# Redesigning a minibinder against shikimate kinase

The target, shikimate kinase from Alkalibacillus: MTSIALIGYMGSGKSTIGCQLASQNHRKFIDLDNEITKFEGREIATIFAQEGEEYFRQVEEKMLNHFCEDNVIVATGGGIVMNQNSRDVLKNCFQTIWLEVSYSVVEERLQLDDTRPLWKQSKEQRQALFERRQGLYEECADIRVSVNERSPKEIATEIERSISFI

The starting binder, 77 residues long: SPERELRSAIAALAEYLDEGDGGYSSEDLRELARRLARADREDVREIVEEFFRERVPEPLSEEVLEAFVARINKILQ

Structure prediction before any mutation:
Amino acid sequence: MTSIALIGYMGSGKSTIGCQLASQNHRKFIDLDNEITKFEGREIATIFAQEGEEYFRQVEEKMLNHFCEDNVIVATGGGIVMNQNSRDVLKNCFQTIWLEVSYSVVEERLQLDDTRPLWKQSKEQRQALFERRQGLYEECADIRVSVNERSPKEIATEIERSISFI
Amino acid sequence: SPERELRSAIAALAEYLDEGDGGYSSEDLRELARRLARADREDVREIVEEFFRERVPEPLSEEVLEAFVARINKILQ
Repeated sequence: MTSIALIGYMGSGKSTIGCQLASQNHRKFIDLDNEITKFEGREIATIFAQEGEEYFRQVEEKMLNHFCEDNVIVATGGGIVMNQNSRDVLKNCFQTIWLEVSYSVVEERLQLDDTRPLWKQSKEQRQALFERRQGLYEECADIRVSVNERSPKEIATEIERSISFI
Repeated sequence: SPERELRSAIAALAEYLDEGDGGYSSEDLRELARRLARADREDVREIVEEFFRERVPEPLSEEVLEAFVARINKILQ
């Protein structure tokens, strides 16, 4: 049975909404980054530092593909769409749901959250990079769901409704 | 080139830590890469720590820092 993949920018709630959706549908929840960490025996930042992005994206693609027919709900890393092969897996092997968050919500969160780097780039550059990533999510998605100003339960219920139509 | 490889390695780690916000400017990355390309191997660790300390709220973990410094030094060989 086809697995469900959740894609979206940081702060879209992929793990929280994924857990909620899995509970409501009696499916297993998979956090893909956690599975990669288990498989590699090292943290993802360490993988990037040691091996680089190309290696990480290959591992990420293989791990994603492993789950495509397992009838599970997979929360993905926000950068998974950067790799063409992973985009192909999402489009061909998953029912892919884009959890869409607005740039204003992301920008507000970054200003209120000291755990993230603050850049002195122009607003235009930051927004252009965000929009490029959003275009890749749109390419991969079967269903687009806005997460702005909504509870995880409301969002999971909308996803359920959309999936049962198919 | 070593400079291009350095820029690519820095960009990958920086983009992961920022999770796609695009938080590091292209000029910041080019400047760091130029500085590392000219640096003595013994200075690489401090240069990397300084760059991220100024731009992230938490220091890089020792594991990540050591791994990244080792990779930078390998590129510089």

The site has three parts. The binder's first and fourth helices meet a helical patch running from target Ile44 to Glu53. The loop after helix 1 reaches toward target Tyr9, Met10 and Gln121, while the end of helix 3 lies beside the target loop around Arg116.

All structures and binding effects here are computed predictions, not experimental findings. Each candidate is built on the best design so far, called the reference, and its substitutions carry forward only if it beats that design. Residues belong to the binder unless marked as the target's.

## Pro57Tyr + Val64Leu

Problem: Loop residue Pro57 rests against target Thr115 and Arg116, and Val64 in helix 4 against target Ala45. Does Pro57Tyr + Val64Leu reduce affinity?

Solution: Yes, it is predicted to. The candidate has no reliable bound position, so its contacts cannot be read. Losing proline's rigidity or adding bulk at 64 could be responsible.

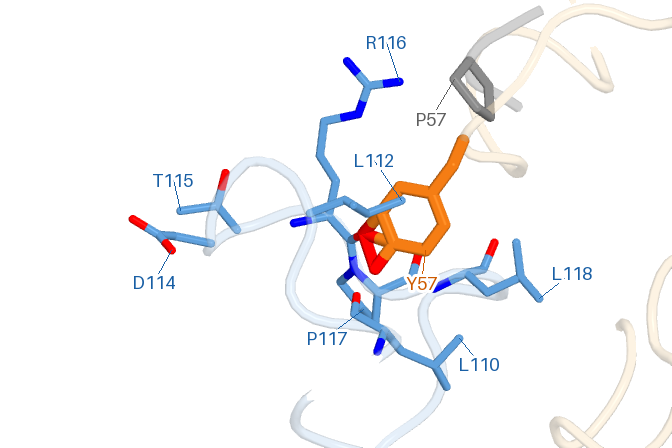
Pro57Tyr near target Thr115 and Arg116, with the old side chain gray, the new one orange and target residues blue. Each close-up shows one of several predicted models, with close polar atoms joined by dashes; only those that persist from model to model count as bonds in the text.

## Leu13Ile + Arg55Tyr

Problem: Leu13 in helix 1 grazes target Ala45 and Phe48; Arg55 in helix 3 grazes target Leu118. Does Leu13Ile + Arg55Tyr gain or lose affinity?

Solution: It loses predicted affinity. Its placement on the target is too uncertain for contacts to explain why.

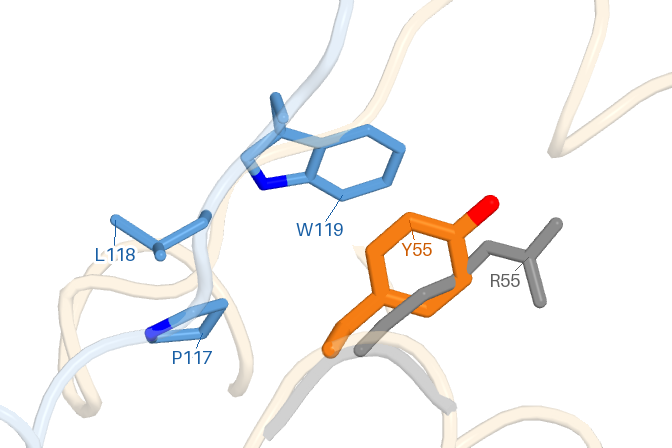
Arg55Tyr, overlaid on the reference pose, near target Pro117, Leu118 and Trp119.

## Glu19Ile + Pro57Glu

Problem: Loop residue Glu19 touches target Met10, and Pro57 touches target Thr115 and Arg116. Is Glu19Ile + Pro57Glu stronger, weaker or unchanged as a binder?

Solution: Weaker, by prediction, and again no dependable complex emerges. Both replacements of Pro57 fare poorly, hinting that its ring shapes the loop, though neither comes alone.

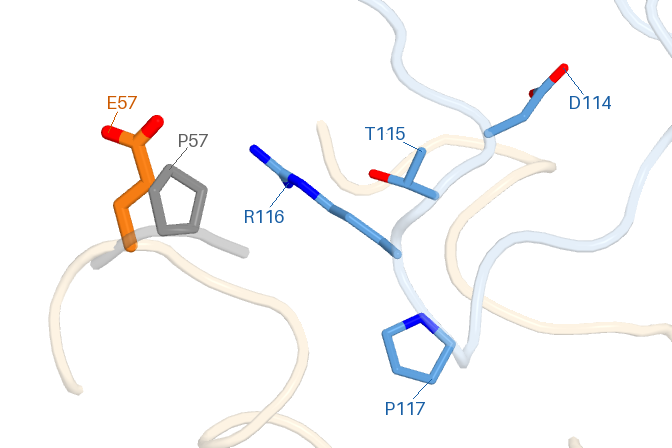
Pro57Glu beside target Asp114, Thr115, Arg116 and Pro117.

## Leu6Ile + Asp21Leu

Problem: Leu6 in helix 1 makes no lasting target contact, while loop residue Asp21 hydrogen-bonds to target Tyr9. If built, would Leu6Ile + Asp21Leu outbind the reference?

Solution: Most likely yes, the prediction says, and it becomes the reference. Leu21 nestles among target Tyr9, Leu112, Leu129 and Phe130. Glu19 gains a hydrogen bond to the target Met10 backbone and a salt bridge with target Arg133, although Tyr24, Pro57 and Arg71 lose contacts. Ile6 stays off the interface. Plausibly this hydrophobic pocket suits leucine better than a carboxylate, which is costly to strip of water, but the substitutions are not tested separately.

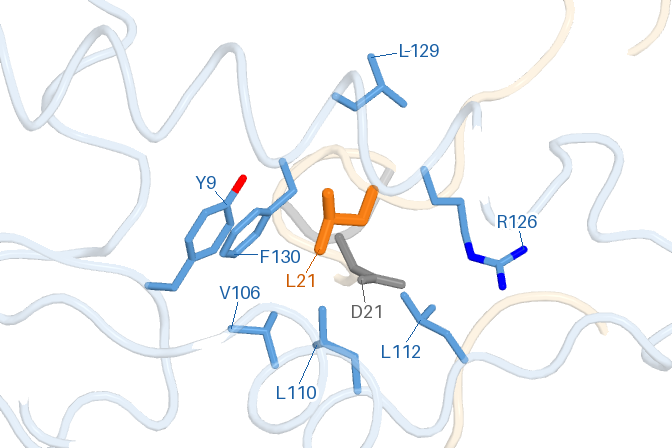
Asp21Leu among target Tyr9, Leu112, Leu129 and Phe130.

## Ala12Asn + Glu19Asp

Problem: Ala12 in helix 1 brushes target Phe48 and Glu53; Glu19 engages target Tyr9, Met10 and Arg133. How would Ala12Asn + Glu19Asp change the interaction?

Solution: It is expected to weaken it. Asn12 meets target Gly52 and Asp19 keeps glutamate's interactions, so the contacts leave the decline unexplained.

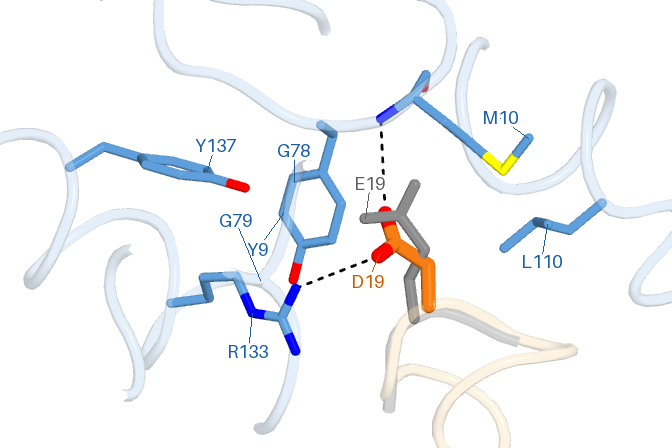
Glu19Asp beside target Tyr9, Met10 and Arg133.

## Tyr16Phe + Arg53Leu

Problem: Tyr16 in helix 1 lies against target Ile44, Ala45 and Phe48; Arg53 in helix 3 just reaches target Arg116. Does Tyr16Phe + Arg53Leu reduce affinity?

Solution: Yes, modelled affinity falls. Phe16 keeps the same neighbors, and Leu53 has no stable target contact. Leu21 leaves target Tyr9 and Gly23 loses its backbone hydrogen bond to target Gln121, so the cost may be indirect.

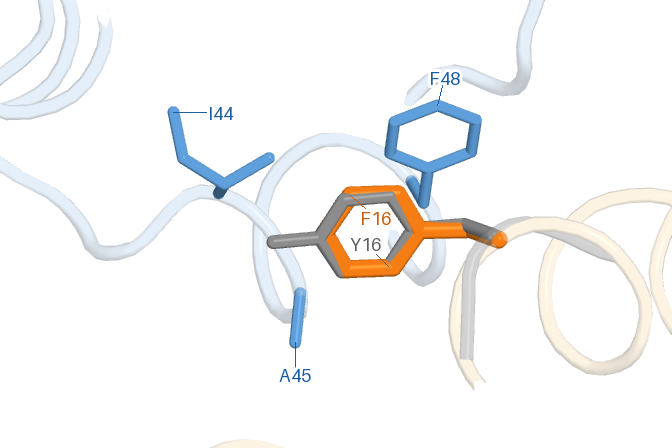
Tyr16Phe beside target Ile44, Ala45 and Phe48.

## Glu54Gln + Arg71Met

Problem: Glu54 in helix 3 touches target Leu118. Arg71 in helix 4 hydrogen-bonds to the target Ala49 backbone and leans on target Gln50. Does Glu54Gln + Arg71Met gain or lose affinity?

Solution: It loses computed affinity. Gln54 shifts to target Pro117, and Met71 touches target Ala49 and Gln50 but cannot donate arginine's hydrogen bond. Gly23 also releases target Gln121. These losses may outweigh new contacts from Phe51 and Arg55.

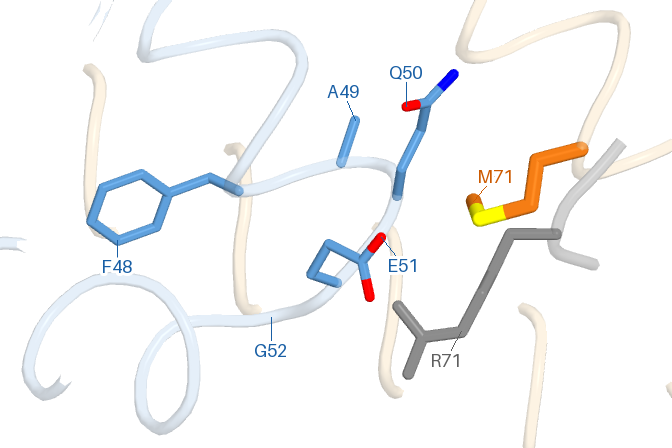
Arg71Met near target Phe48, Ala49 and Gln50.

## Glu19Arg + Val64Leu

Problem: Glu19 bonds to the target Met10 backbone and pairs with target Arg133; Val64 sits on target Ala45. Where does Glu19Arg + Val64Leu belong: stronger, weaker or no change?

Solution: Far weaker in predicted binding. Arg19 touches target Met10 and Leu110 but forfeits glutamate's hydrogen bonds and salt bridge, while Leu64 still meets target Ala45. Placing a positive charge near target Arg133 is a likely contributor.

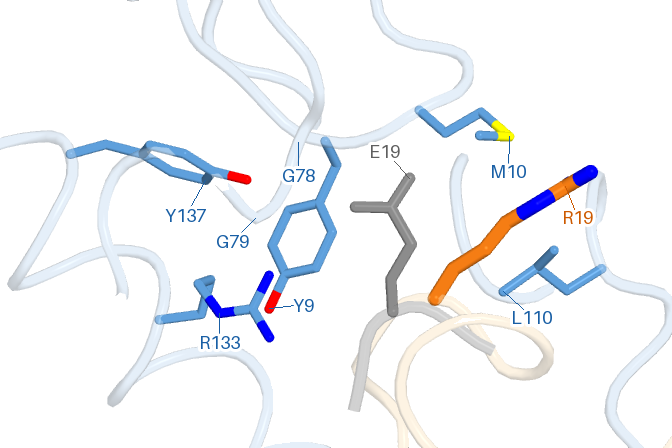
Glu19Arg near target Met10, Leu110 and Arg133.

## Leu13Val + Glu63Lys

Problem: Leu13 skims target Ala45, Phe48 and Ala49. Glu63 in helix 4 hydrogen-bonds to target Thr46 but sits near the like charge of target Glu43. Would Leu13Val + Glu63Lys beat the reference?

Solution: Probably not; it is predicted to fall short. Val13 settles on target Ala49, but Lys63 hardly reaches target Thr46, and Glu19 loses its salt bridge. The lost polar bonds may matter more than any relief of repulsion.

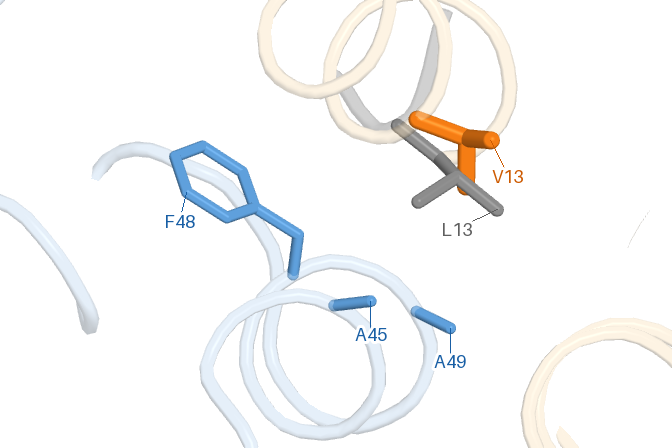
Leu13Val beside target Ala45, Phe48 and Ala49.

## Ala12Ser + Arg55Asn

Problem: Ala12 lightly contacts target Phe48 and Glu53, as Arg55 does target Leu118 and Trp119. How would Ala12Ser + Arg55Asn change the interaction?

Solution: It is predicted to strengthen it greatly, making this the new reference. Ser12 remains peripheral, while Asn55 fits against target Leu118 and makes a backbone hydrogen bond to target Arg116. Tyr24 regains target Trp119, and Arg71 again bonds to the target Phe48 backbone. A compact, neutral residue at 55 may approach the target's arginine-bearing loop more easily, though Ser12 could share the credit.

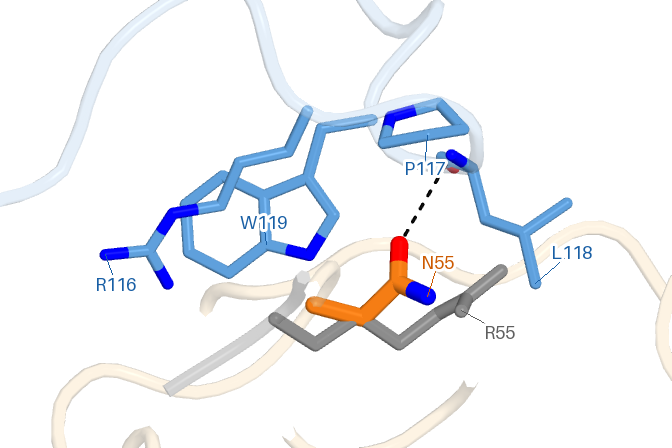
Arg55Asn beside target Arg116, Pro117, Leu118 and Trp119.

## Leu17Ala + Arg71Glu

Problem: Leu17 in helix 1 grazes target Leu110; Arg71 bonds to the target Phe48 backbone and touches target Gln50. Does Leu17Ala + Arg71Glu reduce affinity?

Solution: Yes, predicted affinity drops sharply, and no trustworthy pose remains. Glutamate cannot donate a hydrogen bond to a backbone carbonyl, and alanine may leave the binder underpacked, but both explanations are conjecture.

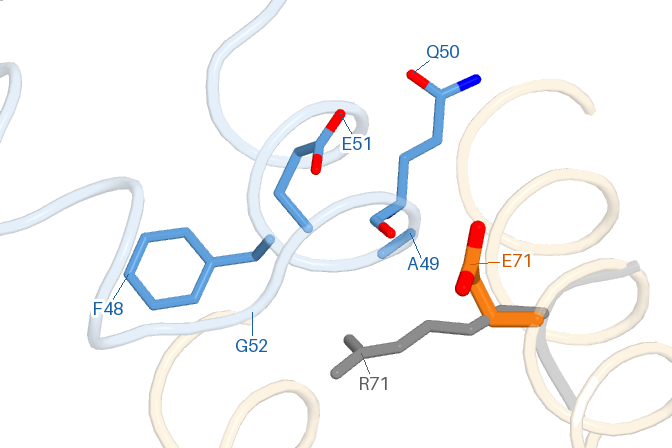
Arg71Glu, overlaid on the reference pose, near target Phe48, Ala49 and Gln50.

## Leu21Ile + Arg71Tyr

Problem: Leu21 sits among target Tyr9, Leu112, Leu129 and Phe130, while Arg71 holds the target Phe48 backbone. Does Leu21Ile + Arg71Tyr gain or lose affinity?

Solution: It loses modelled affinity, despite new hydrogen bonds from Ser12 and Ser25. Ile21 stays in the pocket, trading target Leu129 for target Val106 and Leu110. Tyr71 only skims target Ala49 and Gln50. Either the altered pocket fit or arginine's missing bond could account for the result.

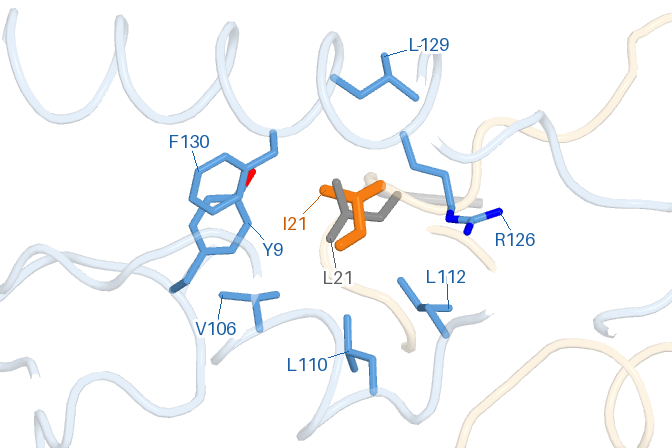
Leu21Ile among target Tyr9, Val106, Leu110, Leu112, Leu129 and Phe130.

## Gly20Asn + Leu21Asp

Problem: Loop residue Gly20 brushes target Leu129 and Arg133, next to Leu21 in its hydrophobic pocket. Sort Gly20Asn + Leu21Asp as stronger, weaker or unchanged.

Solution: It is a weaker binder by computation. Asn20 touches target Leu112. Asp21 keeps target Tyr9 and pairs with target Arg133 but abandons the rest of the pocket, and Glu19 loses its bond to target Met10. The new salt bridge appears to be poor compensation.

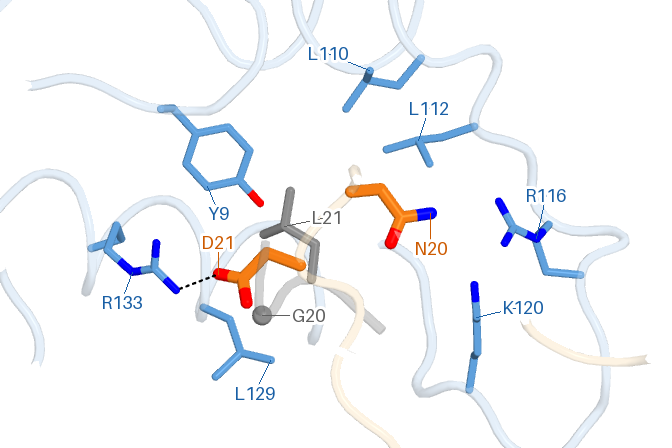
Gly20Asn + Leu21Asp near target Tyr9, Leu112, Leu129 and Arg133.

## Glu54Gln + Ala67Tyr

Problem: Glu54 now rests on target Pro117, and Ala67 in helix 4 on target Gln50. If made, would Glu54Gln + Ala67Tyr outbind the reference?

Solution: Probably not; it is expected to fall far short. Gln54 keeps its contact and Tyr67 adds target Thr46, yet the Glu19 salt bridge and Gly23 hydrogen bond disappear. The bulky ring may displace the binder, although Gly23 loses that bond in both Gln54 candidates.

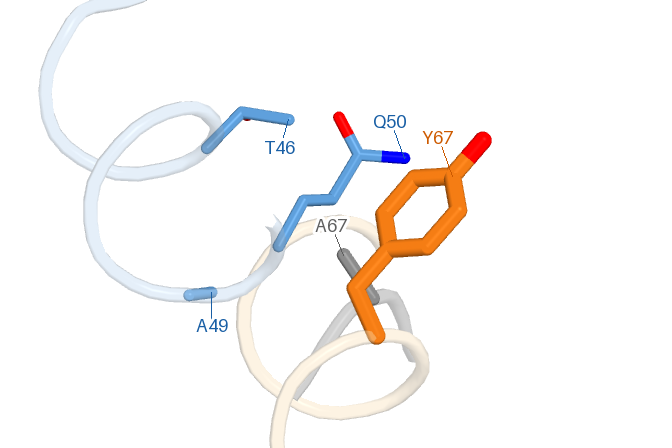
Ala67Tyr beside target Thr46, Ala49 and Gln50.

## Phe68Leu + Lys74Arg

Problem: In helix 4, Phe68 presses on target Ala49, and Lys74 has no persistent target contact. How would Phe68Leu + Lys74Arg change the interaction?

Solution: It strengthens the modelled interaction, and both substitutions join the reference. Leu68 only grazes target Ala49, as Arg74 does target Gln50, but Leu13 now sits against target Ala45. Perhaps a smaller hydrophobic residue at 68 lets helix 1 settle closer; the contacts offer little else.

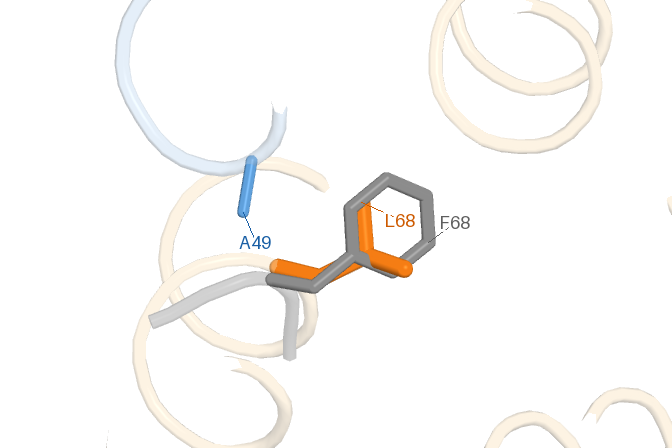
Phe68Leu beside target Ala49.

## Leu32Ile + Leu36Ile

Problem: Leu32 and Leu36 in helix 2 make no regular contact with the target. Does Leu32Ile + Leu36Ile reduce affinity?

Solution: No, predicted affinity stays about the same, and the reference is kept. Neither isoleucine engages the target, which probably explains why these conservative changes are tolerated.

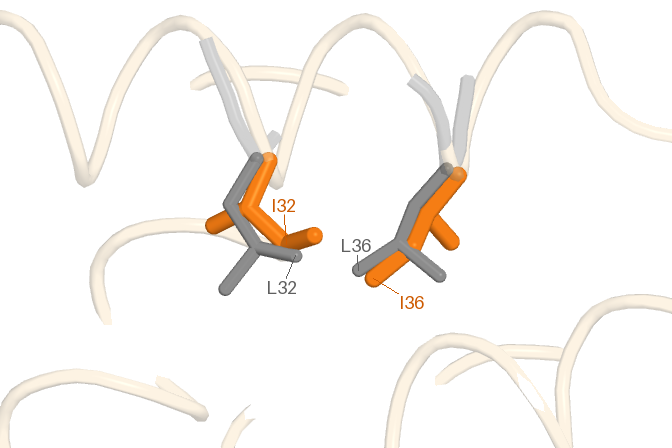
Leu32Ile + Leu36Ile, with no target residue near enough to show.

## Glu19Pro + Leu68Thr

Problem: Glu19 touches target Tyr9 and Leu110 and bonds to target Met10 and Arg133; Leu68 brushes target Ala49. Does Glu19Pro + Leu68Thr gain or lose affinity?

Solution: It loses a great deal of predicted affinity. Thr68 still brushes target Ala49. Pro19 touches target Met10 and makes a backbone hydrogen bond to target Tyr9, but glutamate's bonds vanish, leaving Glu15 to pair with target Arg133. Leu21 loses most of its pocket, suggesting that proline distorts the loop.

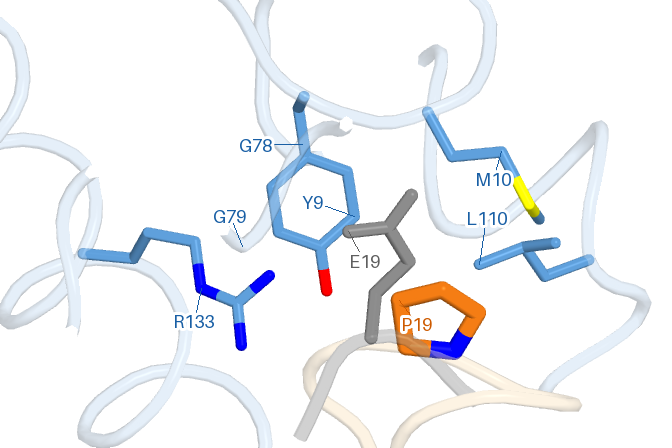
Glu19Pro near target Tyr9, Met10 and Arg133.

## What this target wants from a binder

The best design carries Leu6Ile + Ala12Ser + Asp21Leu + Arg55Asn + Phe68Leu + Lys74Arg. It is predicted to bind far better than the start, with a confidently modelled interface.

Its sequence: SPEREIRSAIASLAEYLDEGLGGYSSEDLRELARRLARADREDVREIVEEFFRENVPEPLSEEVLEALVARINRILQ

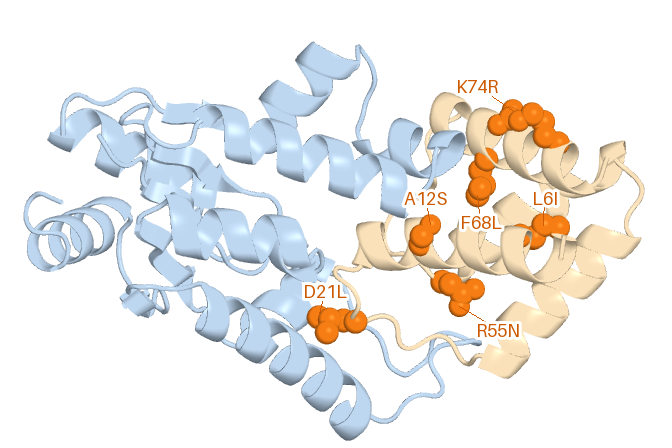
The final complex, with the target pale blue, the binder pale orange and side chains that differ from the start as orange spheres.

Because substitutions come in pairs, preferences at single positions remain inferences. In the loop after helix 1, the predictions favor glutamate at 19, bonding to target Met10 and Arg133, beside leucine at 21 in the pocket of target Tyr9, Leu112, Leu129 and Phe130. Along target Arg116 to Trp119, they favor a compact, neutral asparagine at 55, with backbone hydrogen bonds from Asn55 and Val56, Phe51 against target Leu118, and proline kept nearby at 57.

On the target's helical patch, the favored arrangement has Tyr16 over target Ile44, Ala45 and Phe48, supported by aliphatic side chains at 13, 64, 67 and 68. Glu63 hydrogen-bonds to target Thr46, and Arg71 to the target Phe48 backbone.

The predictions argue against a charge at 21, reversed charges at 19, 63 or 71, proline at 19 and a large ring at 67. They also reward checking the whole interface, since a new local contact often comes with a loosened hold in the loop from Glu19 to Gly23.